Target, a YlxR domain-containing protein from [Eubacterium] infirmum (possibly a single domain of it): MSKEKPMRRCIACMESKAQDELFRLVDEGETISFDFTRRKAGRGAYVCKCKDCFDRACNKRAFERVFKRKISQANIEMLRGEFDAKIQV

Starting binder, an 88-residue minibinder: SVFKEFNEAMKEIFKLAKILNKKGYATKKELKRLRALRKKALELIKKMPEEDARIFANYLIRVFKDELPDYAEEEGKDVEKEVKKLFQ

The site centers on a target helix bearing Ala74, Glu77, Met78, Gly81, Glu82, Ala85 and Lys86, with loop residues such as Thr31 and Val89 nearby. The binder meets it with helices 1 and 3. All structures and binding outcomes here are computed, not measured. Each step mutates the working design, the best binder so far.

## Step 1

The mutations p.Asp52Leu and p.Tyr59His both fall in helix 3. Asp52 rests on target Ala74, while Tyr59 covers target Met78 and Glu82 and hydrogen-bonds to the Glu82 backbone. The variant scores far below the working design and has no reliable pose. Histidine may be too short and polar to cover Met78, though Leu52 could equally be responsible.

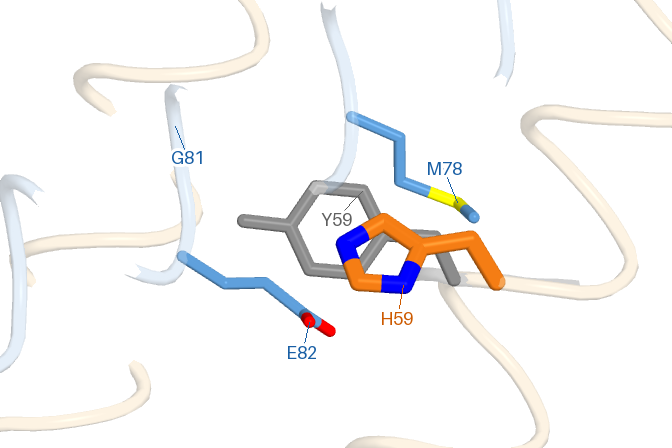
The mutation p.Tyr59His near target Met78, Gly81 and Glu82, with the old side chain gray, the new one orange and the target's residues blue. The close-ups each come from a single predicted structure, whose polar contacts are dashed; only those that persist from model to model count as bonds in the text.

## Step 2

Here p.Phe14Tyr alters a helix 1 ring lying on target Ala85 and Lys86, and p.Asp52His replaces the acid beside target Ala74. The pair scores below the working design. Both positions keep their partners, His52 adds a hydrogen bond to target Glu77, and helix 3 gains other contacts. However, binder Phe3 and Asn7 lose hold of Glu77, and Asn7 also leaves target Gly81. Loosening helix 1 may outweigh those gains.

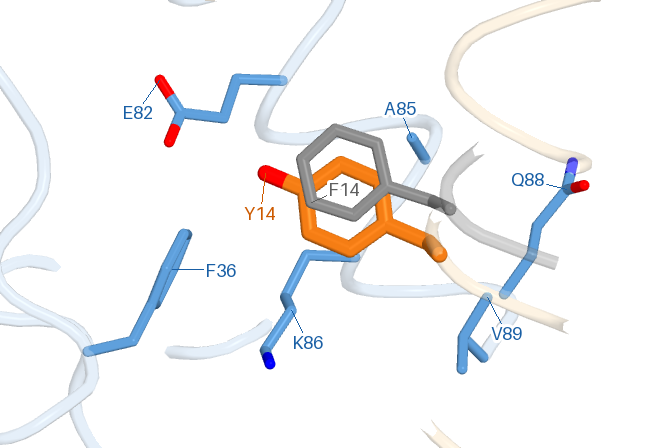
Position 14 with p.Phe14Tyr, among target Phe36, Ala85, Lys86 and Val89.

## Step 3

This step combines p.Phe14Lys, at the ring over target Ala85 and Lys86, with p.Arg62Gln. Arg62, in helix 3, forms a salt bridge with target Glu82 but also sits near the like-charged target Lys40. The result scores far below the working design, with binding geometry uncertain. Losing both aromatic packing and a salt bridge probably costs more than any repulsion relieved.

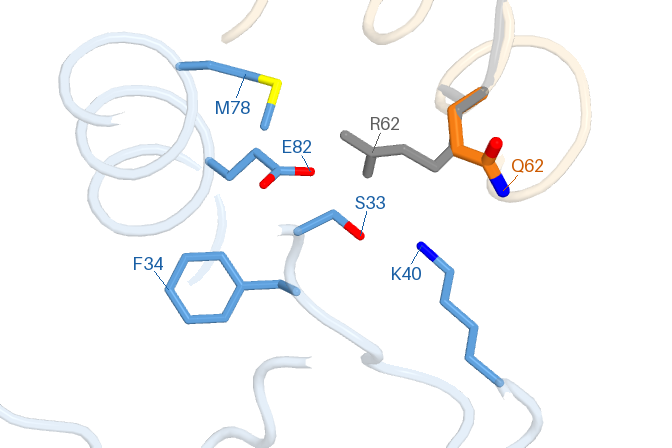
The mutation p.Arg62Gln, laid onto the earlier pose, near target Lys40 and Glu82.

## Step 4

The next pair is p.Phe3Trp and p.Glu67Arg. Phe3, early in helix 1, lies against target Ala74 and Glu77, and Glu67 in helix 3 forms a salt bridge with target Lys86. Together they score far below the working design, and the model cannot place the binder with confidence. Arginine would turn attraction to Lys86 into repulsion, and tryptophan may crowd the target helix.

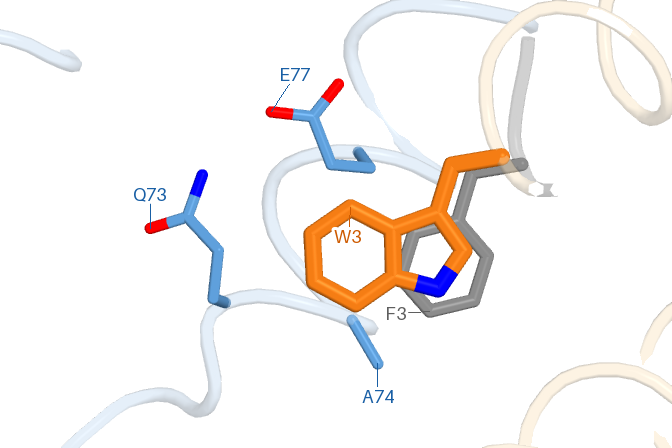
A view of p.Phe3Trp beside target Gln73, Ala74 and Glu77.

## Step 5

With p.Phe14Arg and p.Arg62Lys, the ring on target Ala85 and Lys86 and the partner of target Glu82 both change. This variant scores far below the working design and yields no dependable complex. Lys62 conserves the charge, so suspicion falls more on Arg14, a cation beside Lys86, although the effects are not separated.

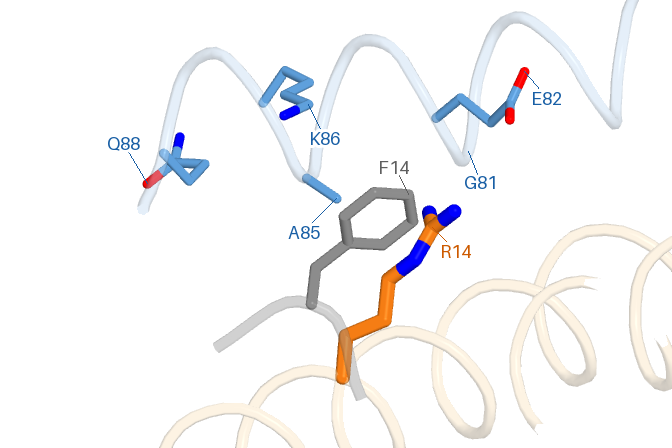
The mutation p.Phe14Arg near target Glu82, Ala85 and Lys86.

## Step 6

In helix 1, p.Asn7Asp changes a residue that sits on target Gly81 and hydrogen-bonds to the backbone of target Glu77. It comes with p.Glu67Trp, at the salt bridge to target Lys86. The design scores far below the working one, its placement unresolved. Aspartate cannot normally donate a hydrogen bond to a backbone carbonyl, and tryptophan may be too bulky and nonpolar beside Lys86.

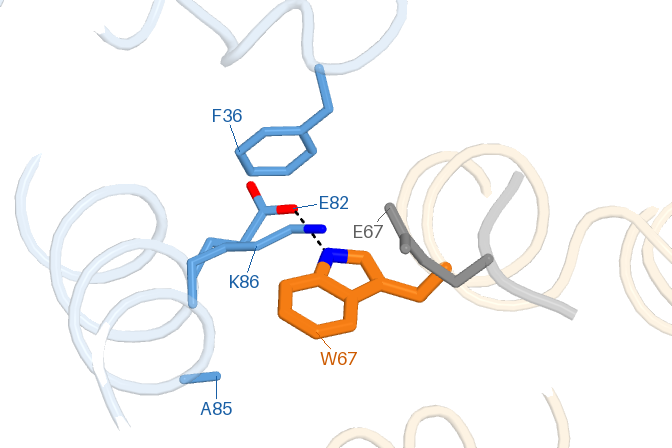
Position 67 with p.Glu67Trp, near target Phe36 and Lys86.

## Step 7

Neighbors in helix 3 grow through p.Ile55Phe and p.Phe56Tyr. Ile55 touches target Thr31, and Phe56 spans target Ala74, Glu77 and Met78. The combination scores far below the working design, and no trustworthy pose emerges. There may be too little room for a ring at 55, or for a buried hydroxyl at 56.

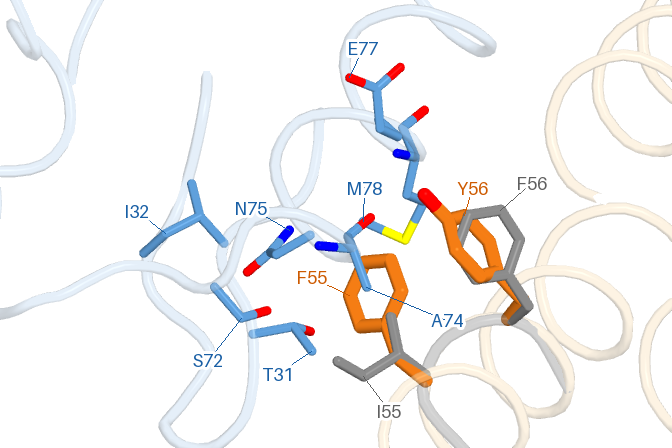
The mutations p.Ile55Phe and p.Phe56Tyr, laid onto the earlier pose, near target Thr31, Ala74, Glu77 and Met78.

## Step 8

Now p.Phe14Lys, over target Ala85 and Lys86, is paired with p.Asn58His, at a helix 3 residue that only grazes target Glu30. The outcome is a score far below the working design, without a credible docking. Lys14 is shared with step 3, which suggests that a positive charge is a poor substitute for the ring.

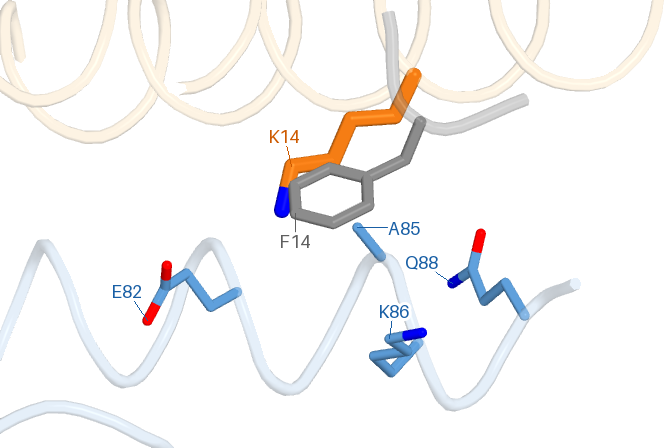
The mutation p.Phe14Lys beside target Glu82, Ala85 and Lys86.

## Step 9

Methionines enter helix 3 through p.Tyr59Met and p.Leu60Met. Tyr59 lies on target Met78 and Glu82, bonding to the latter's backbone, while Leu60 has no stable target contact. The variant scores above the working design and replaces it, so both mutations carry forward.

Met59 keeps the packing without the hydrogen bond, and Met60 stays off the target. Binder Ile55 now also reaches target Ala74, Asn75 and Met78. A flexible, nonpolar side chain at 59 may let helix 3 settle closer, though Met60 could contribute indirectly.

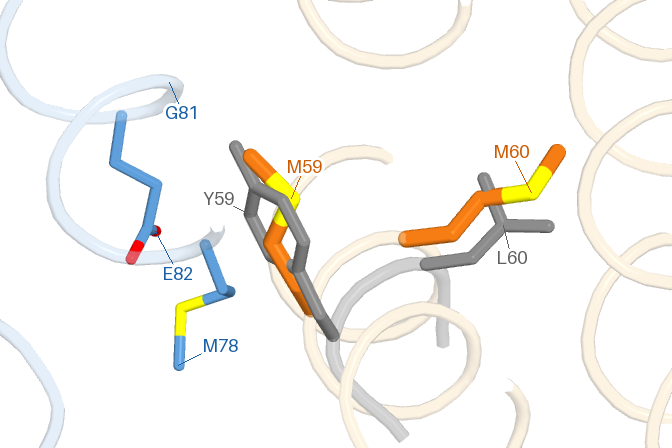
The mutations p.Tyr59Met and p.Leu60Met, with target Met78, Gly81 and Glu82.

## Step 10

The mutations p.Phe14Trp and p.Arg62Phe change the ring on target Ala85 and Lys86 and the arginine paired with target Glu82. They score far below the working design. Trp14 keeps its partners and adds target Phe36 and Glu82, Phe62 also meets Phe36, and binder Met59 reaches target Gly81. The salt bridge is gone, however, and the extra packing may leave Glu82 covered without a countercharge.

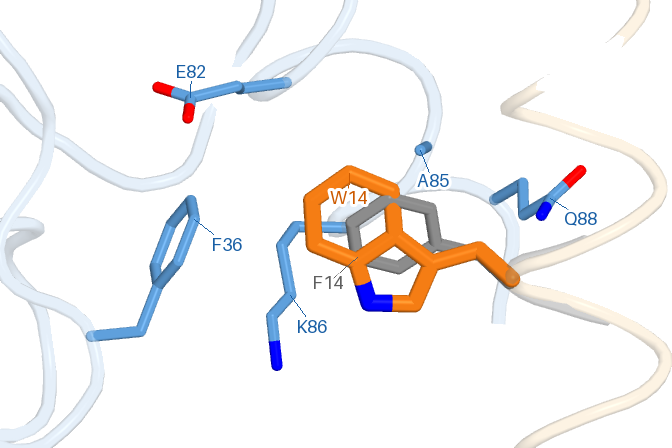
A view of p.Phe14Trp among target Phe36, Glu82, Ala85 and Lys86.

## Step 11

This step introduces p.Lys18His in helix 1 and p.Asn58Arg in helix 3. Neither old residue holds a persistent target contact in the current working design. The pair scores about level with it and is not kept. His18 leans on target Val89 and Arg58 forms a salt bridge with target Glu28, but these contacts may be too peripheral to add much.

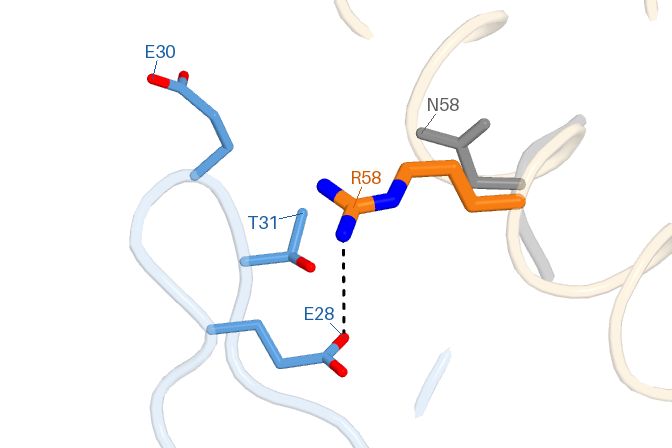
The mutation p.Asn58Arg near target Glu28, Glu30 and Thr31.

## Step 12

Here p.Lys18His is tested alone, replacing a lysine with no lasting target partner. The score is essentially unchanged, and the working design stays. His18 again touches Val89, the target's last residue, which may be too mobile to offer much. Comparison with step 11 suggests that Arg58 is also roughly neutral.

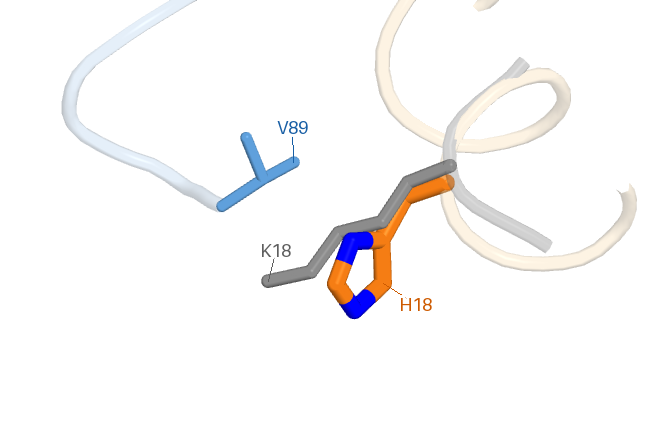
Position 18 with p.Lys18His, beside target Val89.

## Step 13

The mutation p.Lys18His, at the unengaged lysine, now accompanies p.Glu67Gln, at the salt bridge to target Lys86. This version scores above the working design, and both mutations are kept.

His18 rests on target Val89, and Gln67 hydrogen-bonds to Lys86. Since His18 alone makes little difference, the gain points to Gln67, at least alongside His18. The contacts do not explain why a neutral partner outdoes a charged one, though an amide may be cheaper to strip of water.

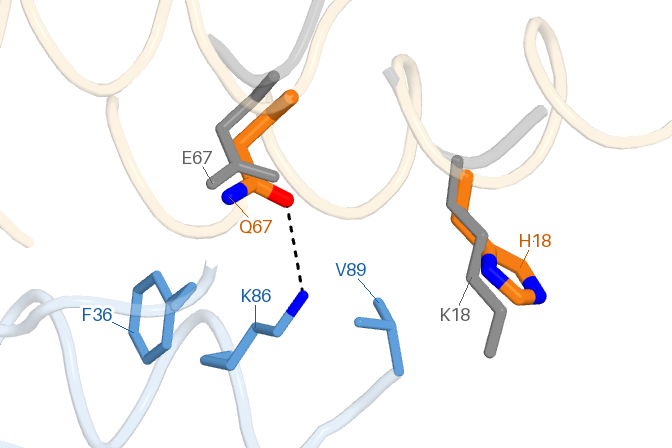
The mutations p.Glu67Gln and p.Lys18His, with target Phe36, Lys86 and Val89.

## Step 14

The single mutation p.Ile55Val shortens a side chain nestled among target Thr31, Ala74, Asn75 and Met78. Scoring above the working design, it is carried forward.

Val55 keeps all these partners, and binder Asn58, a helical turn away, gains hydrogen bonds to target Glu28, Thr31 and Ser33. The smaller side chain probably lets helix 3 approach this loop and strand, consistent with the possible crowding by Phe55 in step 7.

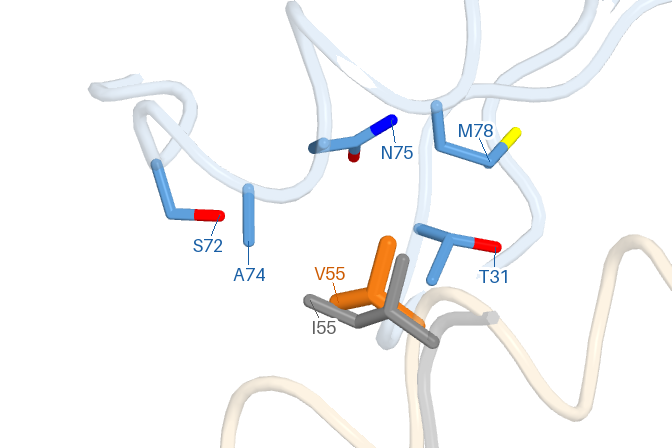
The mutation p.Ile55Val among target Thr31, Ala74, Asn75 and Met78.

## Step 15

Helix 1 receives p.Lys11Ser and p.Phe14Asn. Lys11 lies along target Ala85 and Gln88, with a backbone hydrogen bond to Gln88, and Phe14 covers target Ala85 and Lys86. The variant scores far below the working design.

Ser11 only brushes Gln88, and Asn14 retains just Ala85. Binder Lys15 loses Gln88 and Asn58 loses its bonds to target Glu28 and Thr31, although Met59 gains target Gly81. Short polar side chains seem unable to cover this end of the target helix.

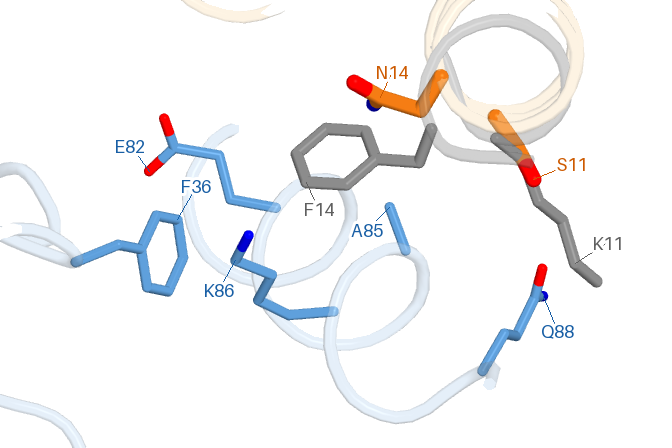
The mutations p.Phe14Asn and p.Lys11Ser near target Ala85, Lys86 and Gln88.

## Step 16

Next come p.Phe14Ala, over target Ala85 and Lys86, and p.Phe56Lys, over target Ala74, Glu77 and Met78. The pair scores far below the working design, and no convincing complex is predicted. Alanine would leave a gap and lysine would put a charge against Met78, so either could disrupt the nonpolar contact surface.

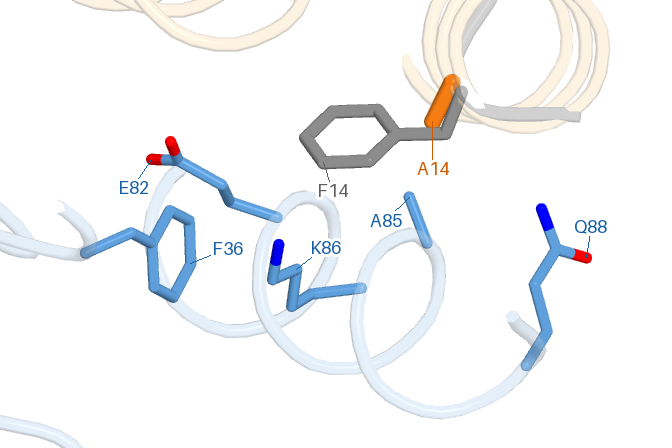
The mutation p.Phe14Ala, laid onto the earlier pose, near target Phe36, Ala85 and Lys86.

## Step 17

The mutation p.Asn7Arg replaces the amide that sits on target Gly81 and bonds to the backbone of target Glu77. On its own it scores far below the working design, leaving the pose undetermined. Glycine allows a close approach between the helices, probably too close for arginine. Taken with step 6, this suggests a need for a small, neutral hydrogen-bond donor.

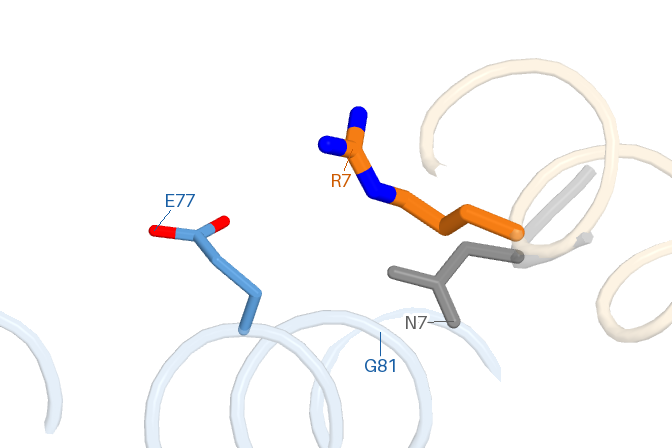
Position 7 with p.Asn7Arg, beside target Glu77 and Gly81.

## The final design

The best design is the one from step 14: SVFKEFNEAMKEIFKLAHILNKKGYATKKELKRLRALRKKALELIKKMPEEDARVFANMMIRVFKDQLPDYAEEEGKDVEKEVKKLFQ

It carries p.Lys18His, p.Ile55Val, p.Tyr59Met, p.Leu60Met and p.Glu67Gln. It scores far above the starting binder, and its interface is predicted with confidence.

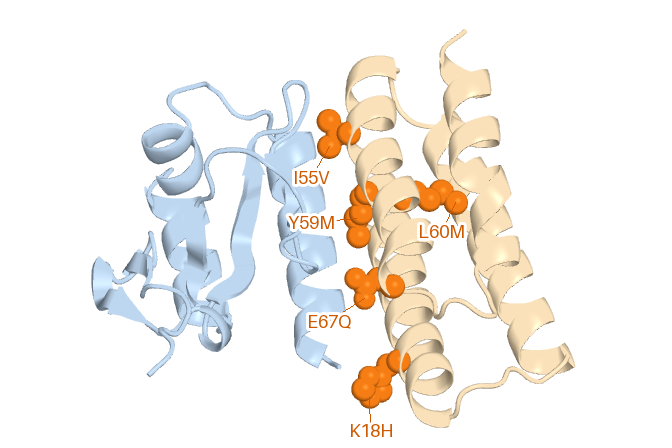
The final complex, with the target pale blue, the binder pale orange and side chains that differ from the start as orange spheres.

## What this target wants

The predictions favor close nonpolar packing along the target helix, with binder Phe3, Phe56 and Met59 covering Ala74 to Glu82 and Phe14 on Ala85 and Lys86. Every replacement of Phe14 scores lower, though always with a second mutation. The clearest single-position preferences are a compact valine at 55 and asparagine at 7, facing target Gly81.

Around this core, the models favor binder Arg62 paired with target Glu82, Asn58 bonding to target Glu28, Thr31 and Ser33, and the long Lys11 against target Gln88. Glutamine is preferred at 67, although its bond to target Lys86 is not among the final design's main contacts.

The changes to avoid, by these predictions, are extra bulk at binder positions 3, 7, 55 and 56, charge at 7, 14 or 56, and arginine or tryptophan at 67, bearing in mind that most were tested in pairs. Added contacts alone, whether at target Phe36, Glu28 or Val89, do not ensure stronger predicted binding.